# Fitting a minibinder to a Hymenobacter DUF3168 protein

An arginine projects from a loop of the target, a DUF3168 domain-containing protein from Hymenobacter, offering a positive charge beside a sheet of aromatic and polar side chains. The starting design, an 87-residue minibinder, meets this arginine with aspartates from its first helix and lays its fourth helix across the sheet.

Target sequence: MSFQVVEPGQLIRSLLTQNAPVVALLGYVEAGESKYRIYPLRAPQGTPFPYVCYQVISQNADTSASCDLDDTARVQLSLFTQTYTEVCTLSQACRKALHRQRVDSVTIDLDQQLDHYSDPALCYFRTQDYLLEGLES

Starting binder sequence: DDDDDDDDDFDSFFDSFDFSDLFSNFEDFKEFFSKFLKKHGSGDGDELLREFLSLFNSFDPSDPRKNYRAQTRIFAHFQIFYPLLPR

Predicted starting complex, target first:
Amino acid sequence: MSFQVVEPGQLIRSLLTQNAPVVALLGYVEAGESKYRIYPLRAPQGTPFPYVCYQVISQNADTSASCDLDDTARVQLSLFTQTYTEVCTLSQACRKALHRQRVDSVTIDLDQQLDHYSDPALCYFRTQDYLLEGLES
Amino acid sequence: DDDDDDDDDFDSFFDSFDFSDLFSNFEDFKEFFSKFLKKHGSGDGDELLREFLSLFNSFDPSDPRKNYRAQTRIFAHFQIFYPLLPR
């Protein structure tokens, strides 16, 4: 048996990149390689809309349960688009890829979604907070 | 090799910065971003800095949900503007 630490952000990214609707919105080909506008924390300079950033907001060890220890994590997606229609389409694709998904012992549920518009950037952004439970430590 | 001290290596800072605890690292982040805008920015950079600092000033320690939303907006503005800033 091998011990493996499940990295919540990487799990989220892997599910997004395996989902055809998400890939249709965020995927591109560069030098013959499939790439995705999905980045940890920040996007590289020159990245065009739409793109997604993800961030592990918190990760909690459940030390109060002596016989069933499940780590939890909160991962926030930030979705950036030029139009409101795009942010709605992108957020629905991400939600479908992630909400109520189960990978091994890990469950993923959308907990919170917030809308905002940035006047200085002239862009829409929406955040989606996903709760991951059943993470192994 | 020449001792060309480029303390403004923006990518190196972001690779090492702990964004998961933004408010504990607030002064470091504010100083870094101010330096970056001062070195690379022009008129639009000052407007972005003022907008950014205004969001930080909205912090209210008596209201955790308001603070979480403010933190989210602060970080999202960084995520929007970082790819647009000149190197």

All structures and binding outcomes described here come from computation, not measurement. Each variant is compared with the parent, the best design so far, and its mutations are carried forward only if it replaces that parent. Mutations always refer to the binder.

## The fourth helix and the tail

The first variant is F75I/P83L. Binder Phe75 rests on target Gln55, while binder Pro83 lies against target Ala43 and Tyr51 and shares a backbone hydrogen bond with Gly46. The prediction is that the pair greatly weakens binding. No reliable bound structure emerges. Proline restricts the backbone and may position that hydrogen bond, but either mutation could be responsible.

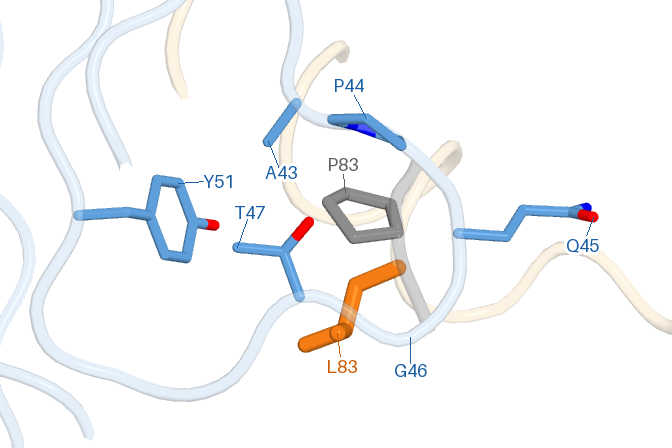
P83L overlaid on the parent's pose near target Ala43, Gly46 and Tyr51, with the old side chain gray, the new one orange and target residues blue. These views use one predicted model apiece and draw its polar contacts as dashes; the text goes by what most predictions agree on, which may be fewer bonds.

F78S replaces a binder phenylalanine that has no consistent contact with the target. Adding it should make binding much weaker. The binder can no longer be placed with confidence, and direct contacts do not explain why. The ring may support the binder's own fold.

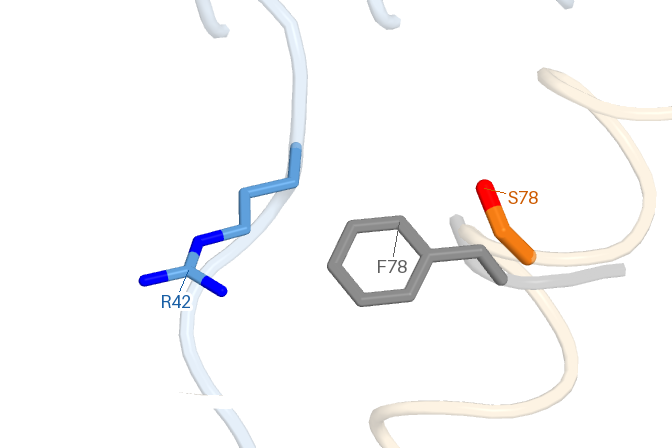
F78S beside target Arg42.

F81I/R87Q changes binder Phe81, which covers target Pro120 and Ala121, and binder Arg87, which leans on target Gln45. Together they are predicted to render the binder less potent at binding. The resulting complex is uncertain. Isoleucine may cover the proline less well than a flat ring does, although the two effects cannot be separated.

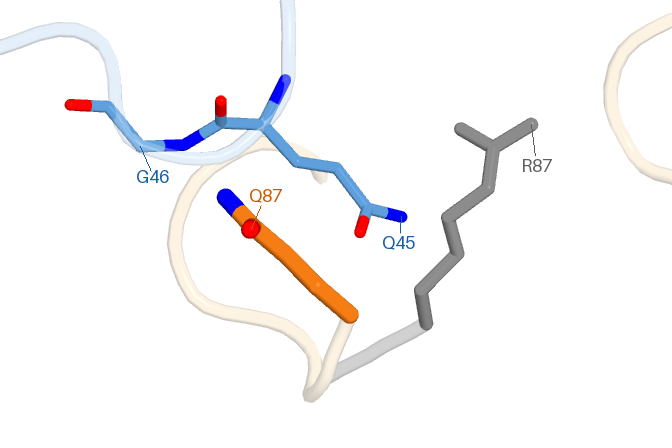
R87Q near target Gln45 and Gly46.

T72S/H77F alters two polar contacts. Binder Thr72 hydrogen-bonds to target Gln76 and touches Thr127; binder His77 hydrogen-bonds to target Ser118 and touches Phe125. The computed result points to a loss in affinity. No dependable binding mode is found. Serine lacks threonine's methyl group and phenylalanine lacks histidine's hydrogen-bonding nitrogens, so either loss could matter.

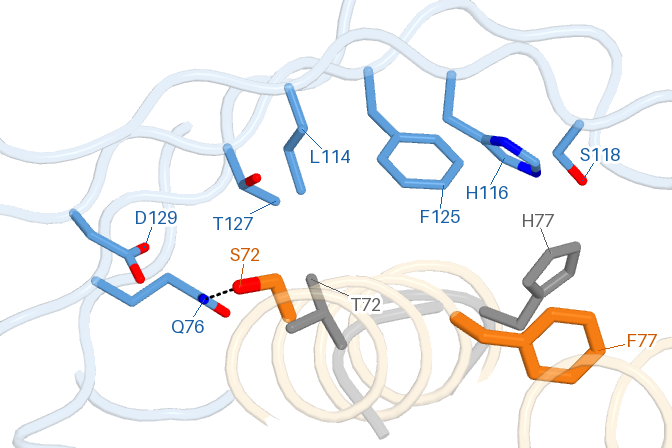
T72S/H77F with target Gln76, Ser118, Phe125 and Thr127.

F75S exchanges the binder ring lying on target Gln55 for a small hydroxyl side chain. The expectation is that it weakens binding. The model settles on no clear arrangement, and one plausible reading is that this position needs some nonpolar bulk.

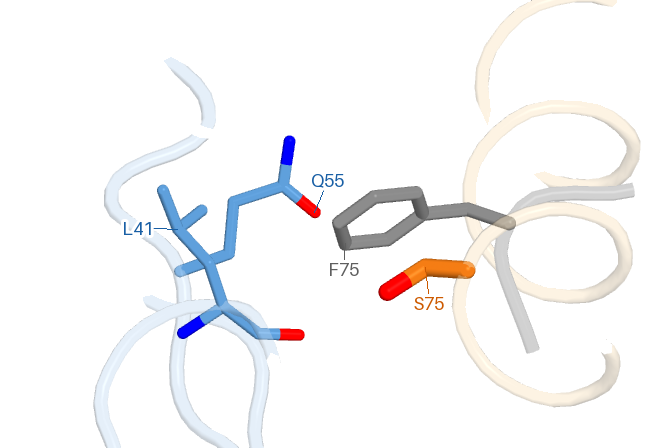
F75S overlaid on the parent's pose, with target Leu41 and Gln55.

F75L replaces the same ring, against target Gln55, with a branched aliphatic group. This should make binding tighter, and the variant becomes the parent. Binder Leu75 keeps the contact, while binder Gln79 gains a hydrogen bond to target Gln55 and binder His77 loses its bond to target Ser118. Leucine may preserve hydrophobic packing while leaving more room for the two glutamines to meet.

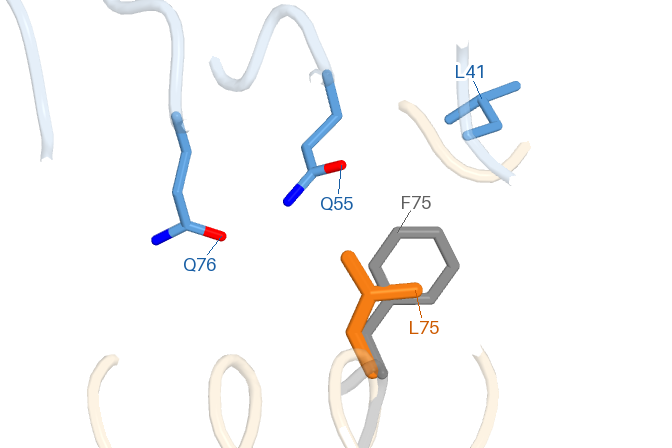
F75L among target Leu41, Gln55 and Gln76.

T72L removes the binder threonine that bonds to target Gln76 and sits against Thr127. In the model, it renders the binder far less potent at binding. No trustworthy complex results. Leucine is larger and has no hydroxyl, so it probably fits this polar patch poorly.

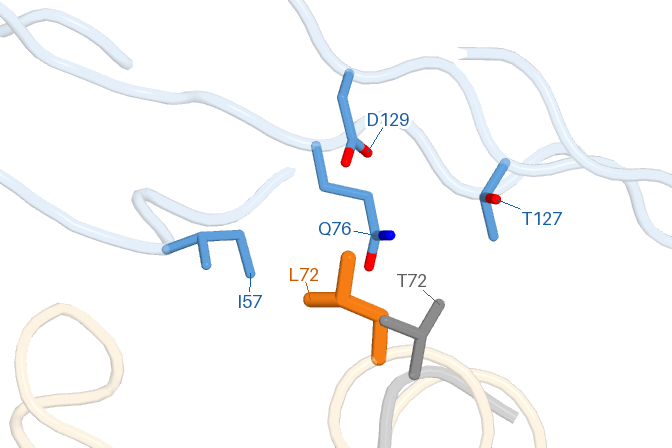
T72L facing target Ile57, Gln76, Thr127 and Asp129.

R87Y changes the binder's terminal residue, which touches target Gln45. The predicted reading is no real difference in affinity, so the parent stays. Tyrosine keeps that contact, and added packing elsewhere, including binder Leu84 against target Ala121, brings no evident benefit. The positive side chain appears dispensable.

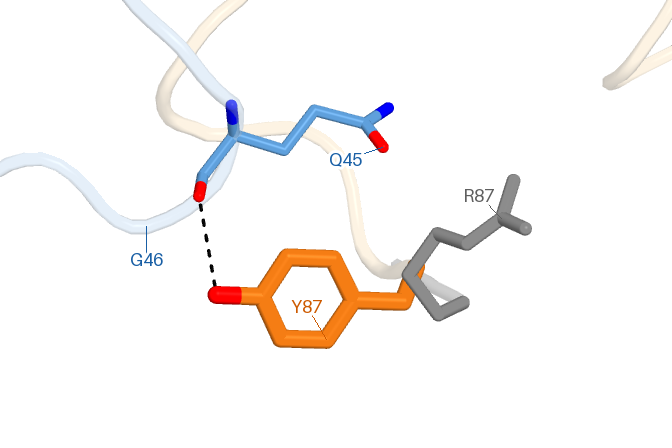
R87Y next to target Gln45 and Gly46.

## The middle of the sheet

Q79R alters a well-connected binder residue. Gln79 hydrogen-bonds to target Gln55, Ser78 and the Leu41 backbone, contacts target Cys53 and Phe80, and bonds through its own backbone to target Tyr51. The mutation is expected to weaken binding. Arginine retains these interactions except the bond to Ser78, while binder Phe19 and Leu75 lose contact with target Leu41 and Gln55, respectively. The longer, charged side chain probably suits this space less well than a neutral amide.

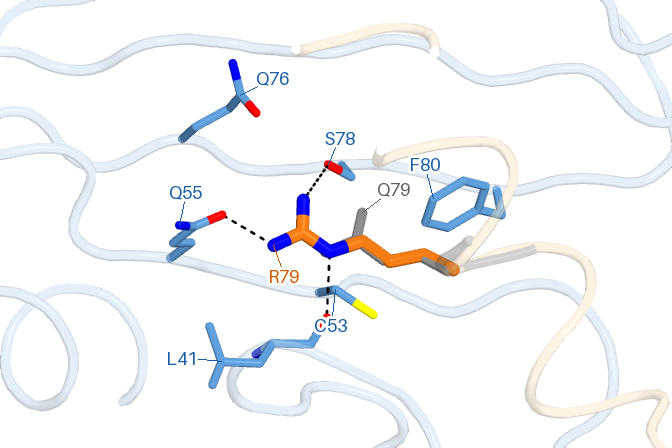
Q79R amid target Leu41, Cys53, Gln55, Ser78 and Phe80.

D8E/I80Y changes binder Asp8, a loop residue without lasting target contacts, and binder Ile80, which nestles against target Phe80, Ala121, Cys123 and Phe125. Adding the pair should tighten binding, and both mutations are carried forward. Binder Tyr80 keeps those partners, reaches target Phe49 and bonds through its backbone to target Tyr51. Binder Glu51 gains hydrogen bonds to target Ser118 and the Asp119 backbone, although binder Tyr68 and Arg73 lose bonds to target Arg74 and His116. Wider coverage of the aromatic patch is a plausible cause, but it is not isolated from D8E.

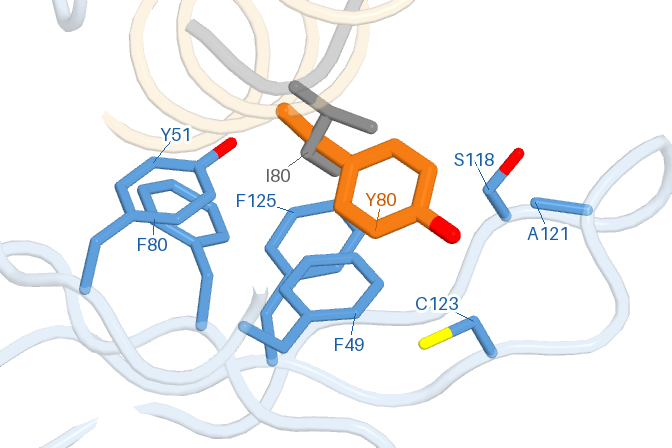
I80Y against target Phe49, Tyr51, Phe80, Cys123 and Phe125.

A76R/P83N replaces binder Ala76, close against target His116 and Phe125, and binder Pro83, which meets target Ala43, Gly46 and Tyr51. The pair is computed to leave the binder much less potent at binding. Its placement becomes uncertain. Arginine may crowd the sheet, and asparagine gives up proline's rigid nonpolar ring; either could account for the result.

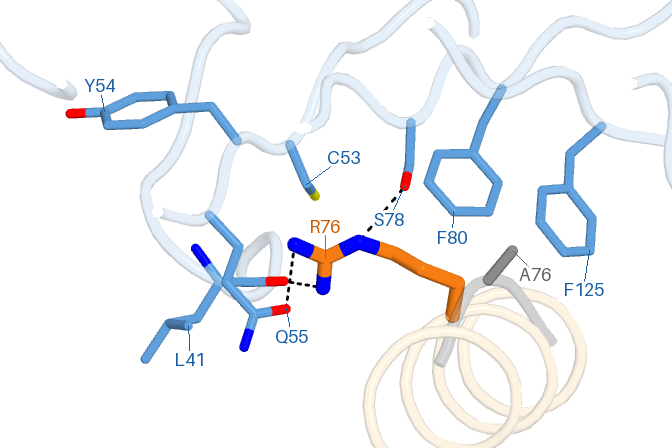
A76R with target Cys53, Gln55, Ser78, Phe80 and Phe125.

D15I/A76F changes the same alanine along with binder Asp15, which forms a salt bridge with target Arg42. The prediction points to a large loss in affinity. There is no convincing complex to inspect. Isoleucine cannot form the salt bridge, and phenylalanine may hold the helix off the sheet, though their shares of the loss are unknown.

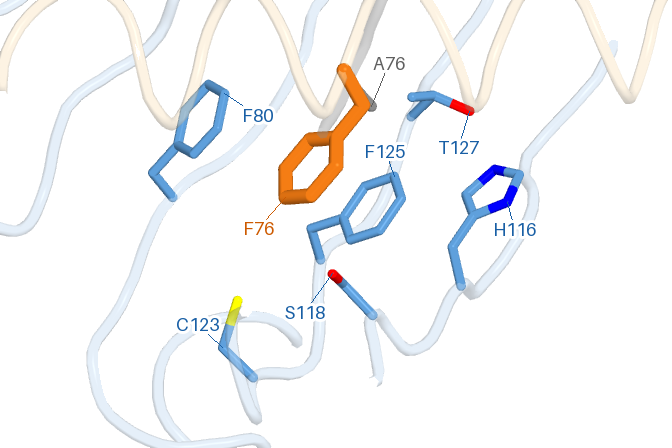
A76F near target Phe80, His116, Phe125 and Thr127.

## The Pro120 loop and the neighboring strands

E51A trims a glutamate on the binder's third helix. Glu51 touches target Pro120 and hydrogen-bonds to target Ser118 and the Asp119 backbone, while lying near that aspartate's negative charge. The forecast is weaker binding. Alanine keeps only the proline contact, and although binder His77 regains its bond to target Ser118, this does not compensate. The glutamate's hydrogen bonds seem to outweigh any repulsion.

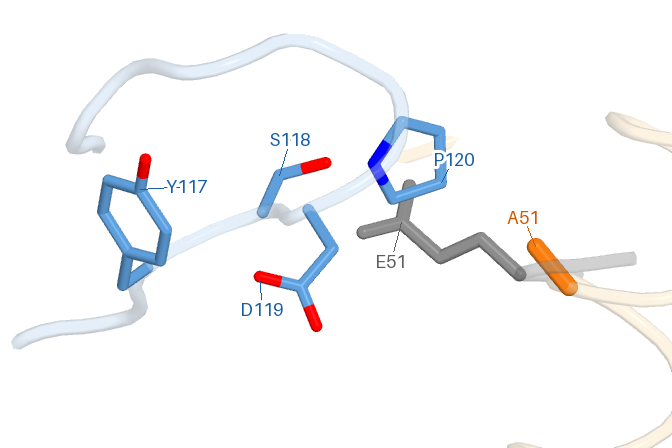
E51A beside target Ser118, Asp119 and Pro120.

L75V shortens the binder leucine resting on target Gln55. The change should make binding tighter, and it enters the parent. Valine only grazes Gln55, and binder Gln79 loses its bond to that residue. Meanwhile, target Gln76 gains a hydrogen bond from binder Tyr68 and packing from binder Thr72. A compact group may let the helix seat better while retaining the nonpolar character that serine lacks.

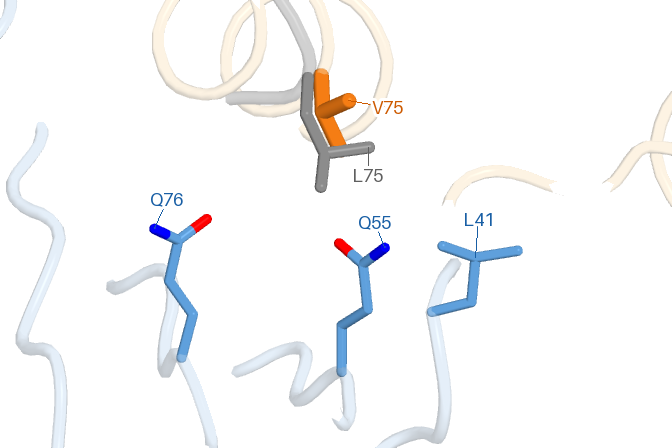
L75V with target Leu41, Gln55 and Gln76.

L48H/E51K changes two binder residues that touch target Pro120: Leu48, and the glutamate bonded to target Ser118 and Asp119. The pair is predicted to render the binder far less potent at binding. Binder Lys51 forms a salt bridge with target Asp119 but loses the glutamate's hydrogen bonds, and binder His48 scarcely reaches the proline. Binder Tyr80 also loses contact with target Phe125. Pairing opposite charges apparently cannot repay the combined losses.

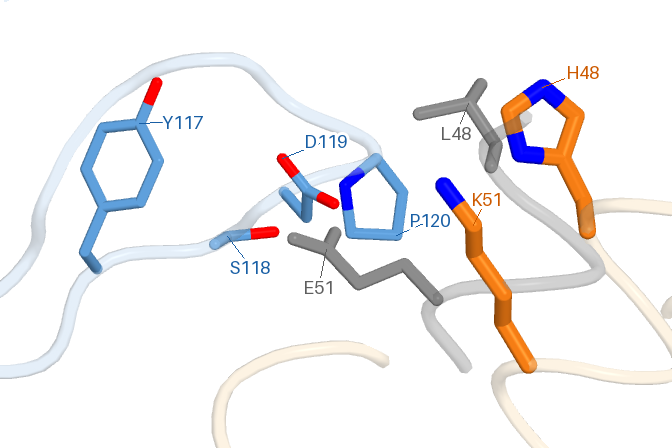
L48H/E51K along target Tyr117, Ser118, Asp119 and Pro120.

## The aromatic patch and the Arg42 loop

D4Q/Y80L changes binder Asp4, a loop residue with no persistent target partner, and binder Tyr80, which contacts target Phe49, Tyr51, Phe80, Ala121, Cys123 and Phe125. The computed verdict is a gain in affinity, and this variant becomes the parent. Binder Leu80 retains the phenylalanines and the cysteine, while target Gln45 gains packing from binder Phe36 and a hydrogen bond from the backbone of binder Pro86. Leucine may cover the hydrophobic patch with less crowding, although D4Q could also contribute.

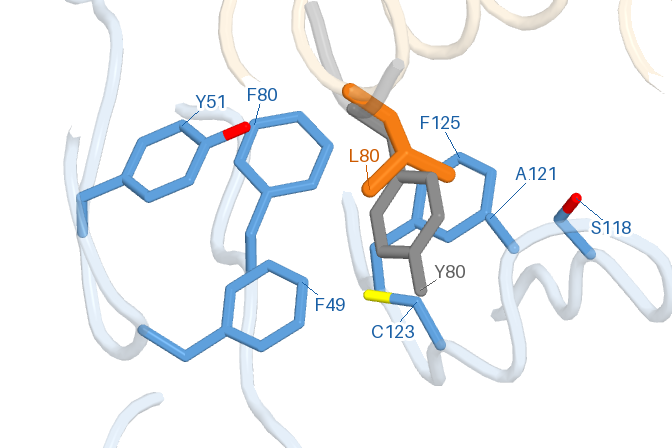
Y80L against target Phe49, Phe80, Cys123 and Phe125.

V75L/Y82F alters binder Val75, in light contact with target Gln55, and binder Tyr82, which lies along target Arg42, Pro44 and Gln45. The pair is expected to weaken binding. Binder Leu75 only brushes target Gln55, Ile57 and Gln76, and binder Phe82 loses the Pro44 contact. Target Gln55 regains its bond to binder Gln79 but loses one to the backbone of binder Phe19. The result agrees with the earlier preference for valine, so it does not establish a need for the tyrosine hydroxyl.

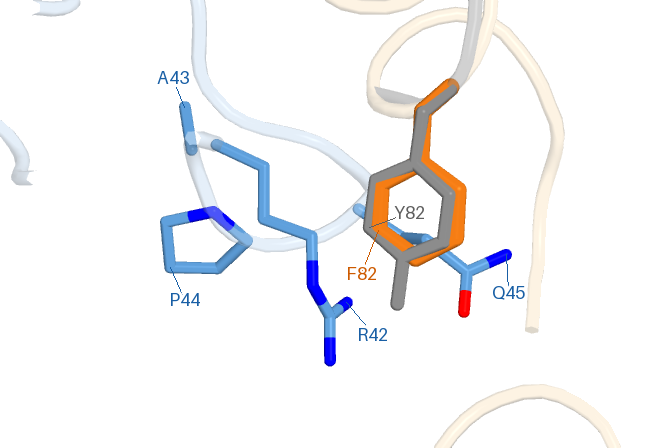
Y82F alongside target Arg42, Ala43, Pro44 and Gln45.

S12E/Q79H changes binder Ser12, a first-helix residue without stable target contacts, and binder Gln79, which bonds to target Leu41, Tyr51 and Ser78 and touches Cys53 and Phe80. Adding both should make binding much weaker. Binder Glu12 finds no steady partner, while His79 keeps the glutamine's bonds and adds one to target Gln55, so local contacts do not explain the loss. Elsewhere, binder Asp11 loses its salt bridge to target Arg42, and binder Phe19 loses its packing against target Leu41 and its backbone bond to Gln55. Either the added charge or the rigid ring may disturb this edge of the interface.

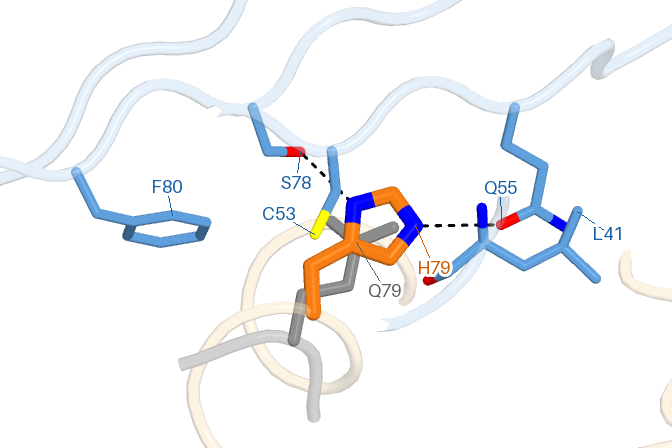
Q79H among target Leu41, Cys53, Gln55, Ser78 and Phe80.

## The interface as a whole

The best design overall carries D4Q/D8E/F75V/I80L relative to the start and is predicted to bind far more tightly, with a confidently modelled interface.

Final binder sequence: DDDQDDDEDFDSFFDSFDFSDLFSNFEDFKEFFSKFLKKHGSGDGDELLREFLSLFNSFDPSDPRKNYRAQTRIVAHFQLFYPLLPR

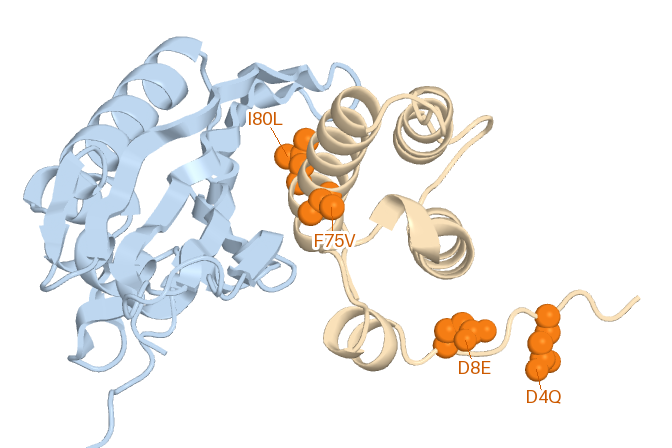
The final complex, with the target pale blue, the binder pale orange and side chains that differ from the start as orange spheres.

The predictions favor a helix lying close along the target's sheet, with modestly sized hydrophobic side chains. At binder position 75, valine does better than leucine, leucine better than phenylalanine, and serine worse than all three. At binder position 80, the favored design uses leucine to cover target Phe49, Phe80, Cys123 and Phe125.

Polar contacts call for a close match. The models favor binder Gln79 bridging target Ser78 and the Leu41 backbone, binder Thr72 and Tyr68 meeting target Gln76, and binder Glu51 bonding to target Ser118. Around the rim, the favored design keeps binder Asp11 and Asp15 opposite target Arg42, binder Leu48 on target Pro120, and binder Phe78, Tyr82 and Pro83 along the target's Arg42 loop.

The clearest changes to avoid in the binder are leucine at 72, serine at 75 or 78, arginine at 79 and alanine at 51. Bulk at 76 and replacement of Pro83 also look unfavorable, although that evidence comes only from paired mutations. On this target, the predictions favor adjusting hydrophobic size while keeping the polar anchors in place.